The target is a DUF5808 domain-containing protein from the Terrabacteria group.

Target sequence: MNRQLQRNLVLVAAGAAVTAALAKELHKPSKARTWTGRIFGLPYDFRRPTPEKIAREFWDPDSDAFFTPHTFGVGYGVNLARVTRELRRSR

Starting minibinder: SKEELIEVIEEILEEVEKFYEEATEEGLLSSEEKKAFKIIIRELKLILKLVKKGQLSEKIAKKVLKEIRKVLKELMGEEEMKIIDAILEKVQ

Folding the sequences together gives this model.
């Protein structure tokens, strides 16, 4: 599978997940829409991101989680603070 | 068939783009609705391109179309959805 084909198929899958999350939110009455939840076992959040939230996705020293929900969209990012803390632990 | 699926996606894309343009001109869409339409149109164009190239199976494309239909049902009116559903029946 060449790189362009792989990229396009990933984009289709990501778009389908976003589409499903949109359908879930839009099916709710307007007053019940939170624009956050879970789809296919993945978290989603379509609320407006802030620079502080984006930074905490990648660096949250107060969290023991390796993976953080994306600040915007569907799925997870990596908490680099937790990864770095793990790498500093000697055996 | 692949040819029928391509025709269906093209027809859906035409109807969605037409509705989006008309509704936008009339100021009928909220910011969220405009974003949802843009996402759907982009996904339709992407699956159309990949089906034409033989790079996306018909089964997967049909599954994506089912998710797209769910969004369109919430965005478009009842009469427009009758047209959309008539087109989609061609590839059931």
């Amino acid at each position: 599978m060449n790189r362009q084909l792989q990229r396009n198929l990933v984009l289709v899958a990501a778009g389908a997940a976003v589409t499903a999350a949109l359908a879930k939110e839009l099916h709710k009455p307007s007053k019940a829409r939170t624009w956050t939840g879970r789809i296919f076992g993945l978290p989603y959040d379509f609320r407006r991101p802030t620079p502080e939230k984006i930074a905490r996705e990648f660096w949250d020293p107060d969290s023991d989680a390796f993976f953080t929900p994306h600040t915007f969209g569907v799925g997870y990012g990596v908490n680099l603070a937790r990864v770095t803390r793990e790498l500093r632990r000697s055996r | 068939s692949k040819e029928e699926l391509i025709e269906v996606i093209e027809e859906i894309l035409e109807e969605v783009e037409k509705f989006y343009e008309e509704a936008t001109e009339e100021g009928l869409l909220s910011s969220e609705e405009k974003k949802a339409f843009k996402i759907i149109i982009r996904e339709l164009k992407l699956i159309l391109k990949l089906v034409k190239k033989g790079q996306l199976s018909e089964k997967i494309a049909k599954k994506v179309l089912k998710e797209i239909r769910k969004v369109l049902k919430e965005l478009m009116g009842e009469e427009e959805m009758k047209i959309i559903d008539a087109i989609l029946e061609k590839v059931q």

All structures and binding outcomes described here are computed predictions, not measurements.

## Step 1: I39->L, L56->K and E74->K

The binder's I39 rests on target V18 and L22, L56 grazes target L9, and E74 lies against target L26 and H27, hydrogen bonding to the histidine. Compared with the starting design, the triple mutant's predicted hold is far looser. No reliable bound structure emerges, so we can't single out a cause, and the starting design remains the current lead.

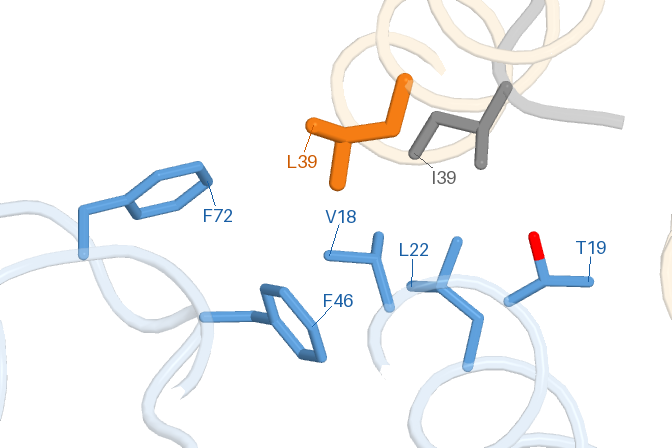
I39->L near target V18, T19 and L22, with the old side chain gray, the new one orange and target residues blue. Dashes in these pictures mark polar contacts in a single prediction; only those that persist from model to model count as bonds in the text.

## Step 2: E74->G

This mutation removes the side chain that meets target L26 and H27. It is predicted to help binding, and the variant becomes the current lead.

Glycine only brushes target L26 and R33, but contacts appear elsewhere: binder K35 and I39 reach target F72, and binder A36 meets target L22. Losing the glutamate may let the binder settle closer to these hydrophobic residues, which would outweigh the lost hydrogen bond.

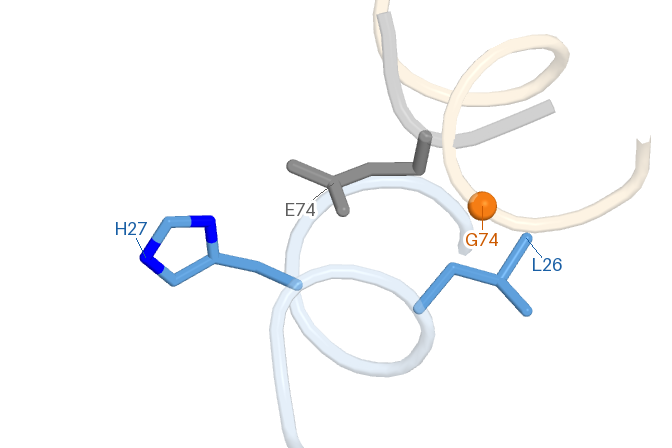
E74->G beside target L26 and H27.

## Step 3: S31->E, E43->R and L46->F

On the binder's second helix, S31 skims target R48, E43 lies over target G15, and L46 covers target L11 and V12. With all three mutations, predicted affinity is much lower. The complex is too uncertain to show which change is responsible, and none is kept.

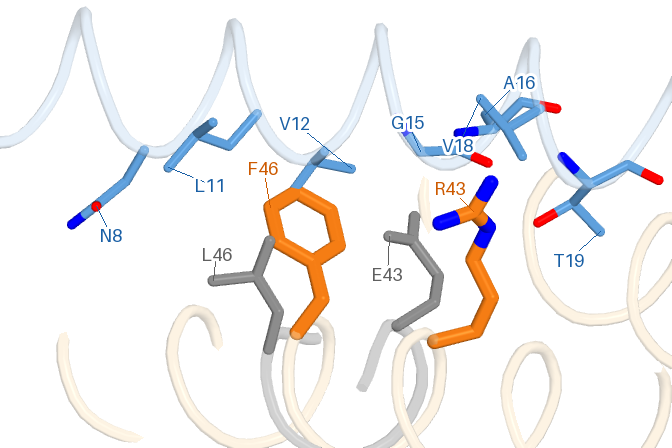
E43->R and L46->F, laid onto the earlier design's pose, near target L11, V12 and G15.

## Step 4: E43->R

Now the binder's E43, over target G15, changes alone. Binding is expected to fall far below the current lead's, with no dependable bound structure. This mutation could therefore account for step 3 by itself. Arginine is longer and oppositely charged, and this version of the binder may be unable to fit it against the target helix.

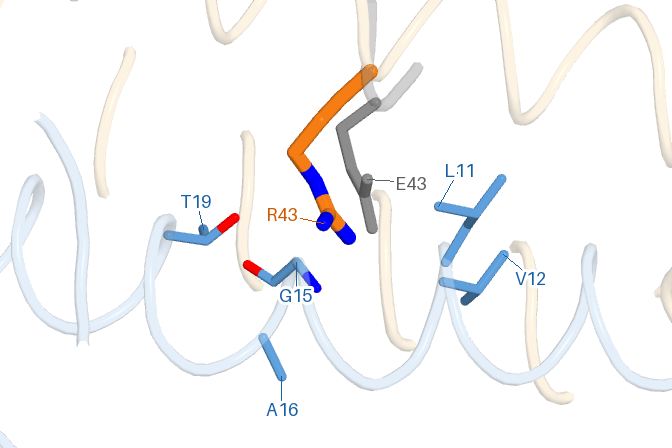
E43->R by target V12, G15 and T19.

## Step 5: E32->R, K35->M and E43->R

The same arginine comes with mutations at binder E32, which touches target W35, and binder K35, which touches target F72. Predicted affinity drops steeply, and again the binder finds no convincing placement. Since E43->R does that alone, we learn little about its companions.

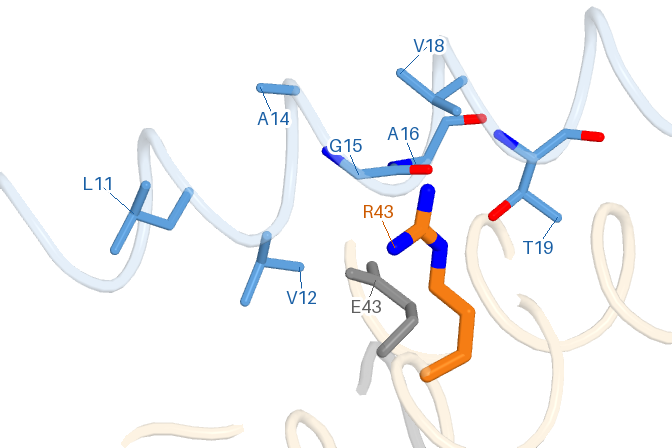
E43->R, laid onto the earlier design's pose, near target G15, A16 and T19.

## Step 6: E32->D

This mutation shortens the binder's acidic side chain at target W35 by one carbon. The modelled hold is far looser than the current lead's.

Aspartate still touches the tryptophan and even hydrogen bonds to it, but binder K35 and I39 both lose target F72. The shorter reach may pull the helix out of position, gaining a polar contact at the cost of hydrophobic packing.

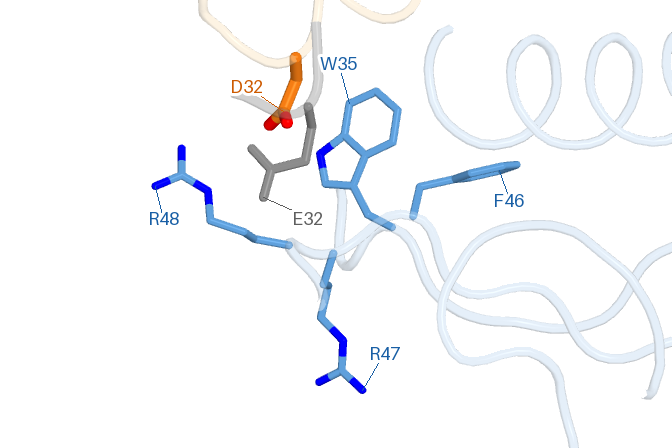
D32 replacing E32 near target W35, F46, R47 and R48.

## Step 7: S31->E and K35->M

Binder S31 has only a glancing contact with target R48, while K35 leans on target F72. Together, these mutations help predicted binding, giving a new current lead.

E31 makes no lasting target contact. M35, however, nestles among target L22, W35, F46 and F72, and binder K70 now reaches target H27. A flexible, uncharged methionine suits that oily cluster better than lysine, so it is the likelier contributor, though neither mutation is tested alone.

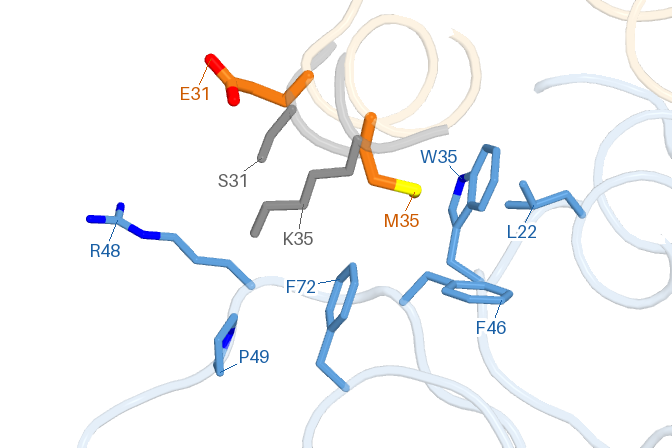
K35->M and S31->E, with target L22, W35, F46, R48 and F72.

## Step 8: A36->L, E43->Q and L50->F

Along the binder's second helix, A36 touches target L22, E43 touches target G15, and L50 touches target N8. Once all three are replaced, computed affinity is much lower, and no trustworthy complex forms. The two larger side chains could crowd the interface, or glutamine could be a poor substitute at 43. This step can't separate those possibilities.

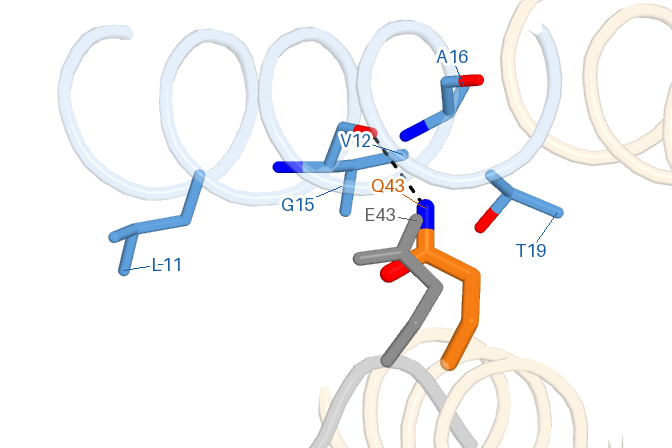
E43->Q near target V12, G15 and A16.

## Step 9: E43->R

Arginine again replaces the binder's glutamate over target G15, this time with E31 and M35 present. Binding is expected to stay about level with the current lead, which keeps its place.

R43 lies on target G15 and hydrogen bonds to target T19 and the backbone of V12, while binder E33 forms a salt bridge with target R33. Offsetting this, binder L46, K70 and V71 lose target L11, H27 and L26, respectively.

Compare step 4: a mutation's effect depends on the surrounding sequence. M35 may anchor the binder well enough to accommodate arginine, but it doesn't rescue step 5, which has R32 and lacks E31.

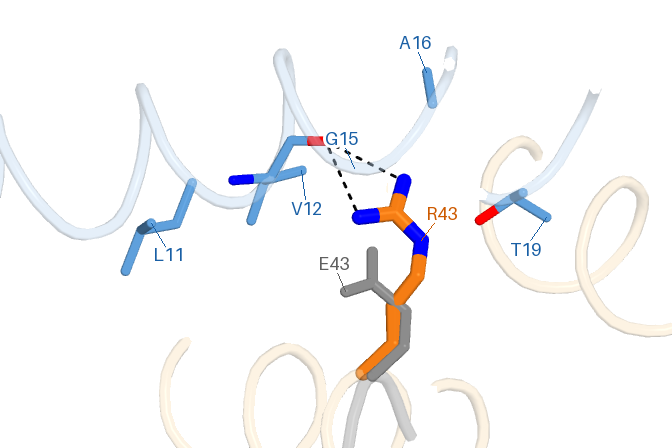
E43->R alongside target V12, G15 and T19.

## Step 10: E89->A

E89, on the binder's fourth helix, has no persistent contact with the target. Predicted affinity is preserved when it becomes alanine. The new residue makes no steady contact either, which probably explains the indifference, and it is not carried forward.

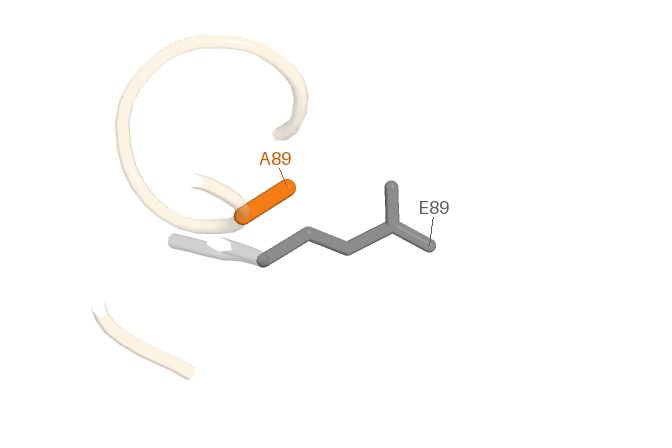
E89->A, with no target residue close enough to draw.

## Step 11: E32->R and I60->F

Binder E32 rests on target W35, while I60, on the third helix, has no steady partner in the target. This variant's predicted hold is neither firmer nor looser, so the current lead stands.

R32 keeps the tryptophan contact. Binder F60 and L50 now reach target V12, and K70 meets target A23, but binder Q55 loses its hydrogen bond to target N8. The gains and the loss may roughly cancel.

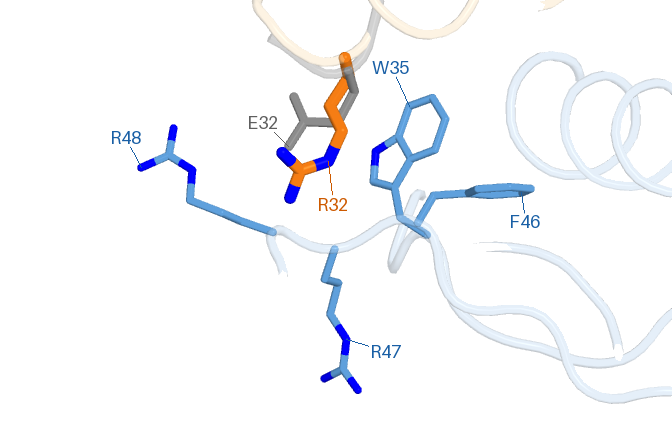
E32->R near target W35, F46, R47 and R48.

## Step 12: K70->V

The binder's K70 extends from the third helix to target H27. Replacing it with valine hinders predicted binding.

The shorter side chain touches target A23 instead, and binder M35 loses target L22 and W35. Lysine's reach may help keep the binder oriented so that the methionine stays seated, so K70 is retained.

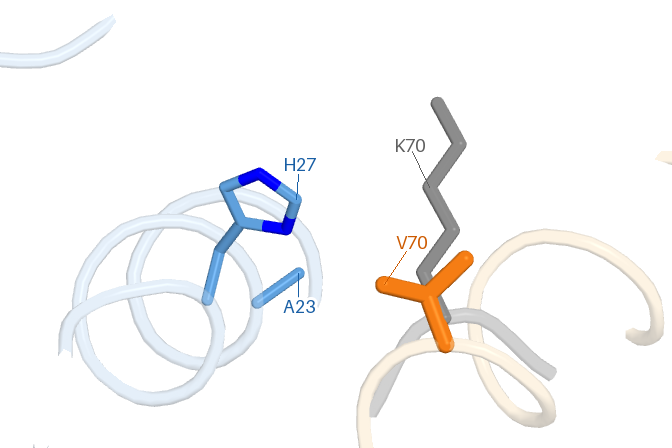
K70->V beside target A23 and H27.

## Step 13: A36->I, K70->Q and V71->I

Binder A36 meets target L22, K70 meets target H27, and V71 sits among target T19, L22, A23 and L26. With these mutations in place, modelled affinity is far lower, and the binder has no clear placement. Enlarging two residues that both face target L22 may overfill the space, although losing the lysine could matter too.

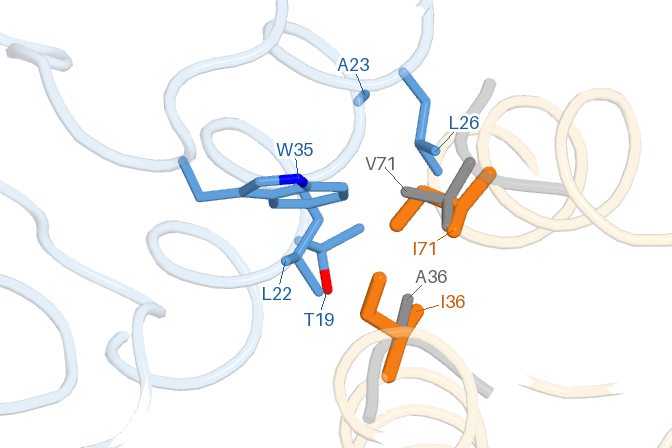
V71->I and A36->I around target T19, L22, A23 and L26.

## Step 14: E43->A

Here the binder's side chain over target G15 is trimmed to a methyl group. Binding is expected to decrease sharply relative to the current lead.

Alanine makes no steady target contact, and binder L46 loses target V12. Glycine leaves a hollow on the target helix that probably takes a long side chain to fill. Length alone isn't enough, given arginine's mixed results.

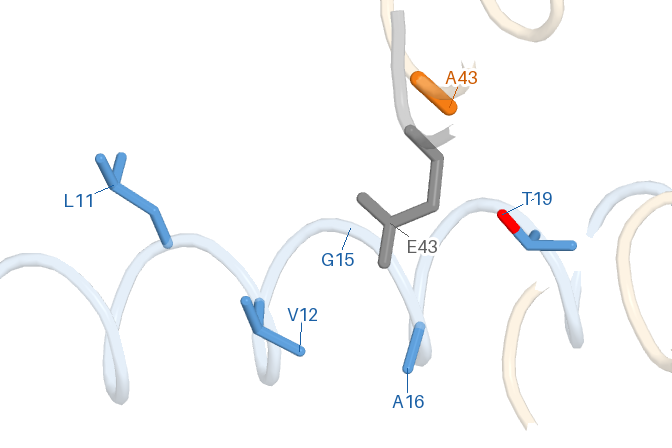
E43->A facing target V12, G15 and A16.

## Step 15: I40->Y

In the starting structure, the binder's I40 sits against target T19. With tyrosine here, predicted affinity plunges and no credible complex is found. The large ring may not fit between the helices, though there are no contacts to confirm this.

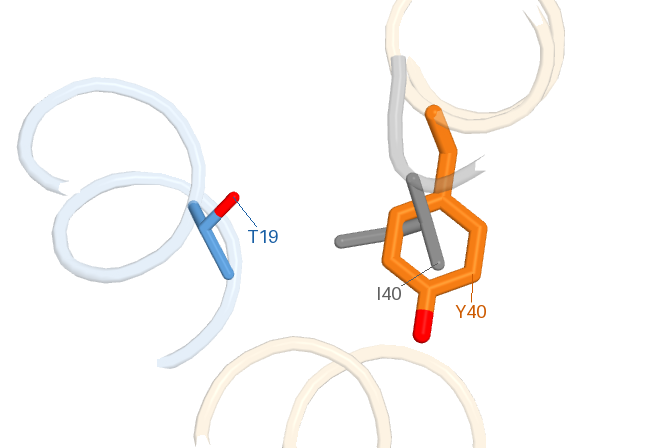
I40->Y next to target T19.

## Step 16: E32->R, L46->F and K90->R

Binder E32 touches target W35, L46 covers target L11 and V12, and K90 has no regular target contact. Against the current lead, this variant's predicted hold is firmer, and all three mutations are kept.

R32 stays on the tryptophan and adds a hydrogen bond to the backbone of target F46. The binder's own F46 presents a broader hydrophobic face to target L11 and V12, while R90 makes no steady contact. Either interface change could help, but neither is isolated, and R32 brings no net gain in step 11's combination.

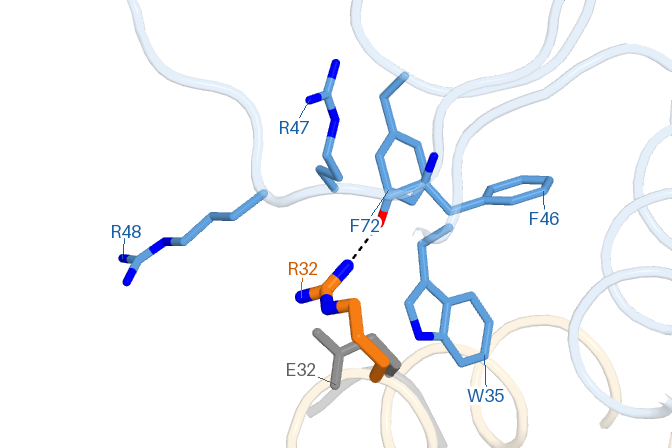
E32->R with target W35, F46, R47, R48 and F72.

## What the predictions favor

The best design overall comes from step 16 and carries S31->E, E32->R, K35->M, L46->F, E74->G and K90->R. Its interface is modelled with confidence, and its predicted binding is far better than the starting design's.

Final sequence: SKEELIEVIEEILEEVEKFYEEATEEGLLSEREKMAFKIIIRELKFILKLVKKGQLSEKIAKKVLKEIRKVLKGLMGEEEMKIIDAILERVQ

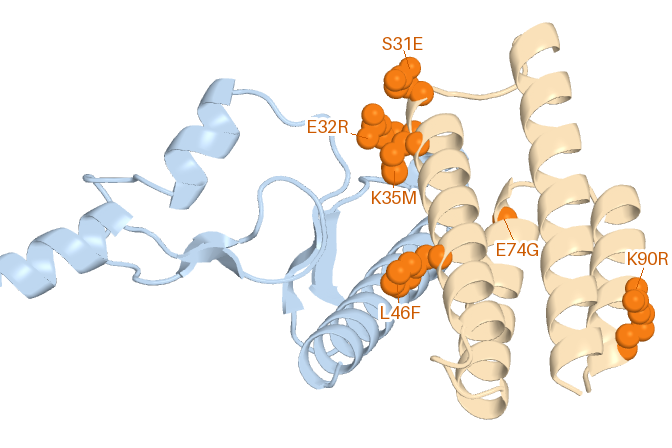
The final complex, with the target pale blue, the binder pale orange and side chains that differ from the start as orange spheres.

The predictions favor hydrophobic packing along the target helix and its neighboring aromatic loop residues. Binder M35 fills the cluster of target L22, W35, F46 and F72, supported by I39 on target V18, L22 and F72. Binder F46 and L56 cover target V12, compact V71 fits against target T19, L22 and A23, and L75 meets target L26.

Polar positions appear to need reach. The models favor glutamate at binder 43 over target G15, a long side chain such as arginine at 32 against target W35, and lysine over valine at 70. Binder Q55 adds a hydrogen bond to target N8. Position 74 is the exception, doing better as glycine than as glutamate.

Avoid shortening binder 32 to aspartate or 43 to alanine, or putting tyrosine at 40. Arginine at 43 is at best neutral, and extra bulk at 36 or 71 is suspect, though tested only in combinations. Above all, a new hydrogen bond does not appear worth disturbing the hydrophobic contacts around target L22 and F72.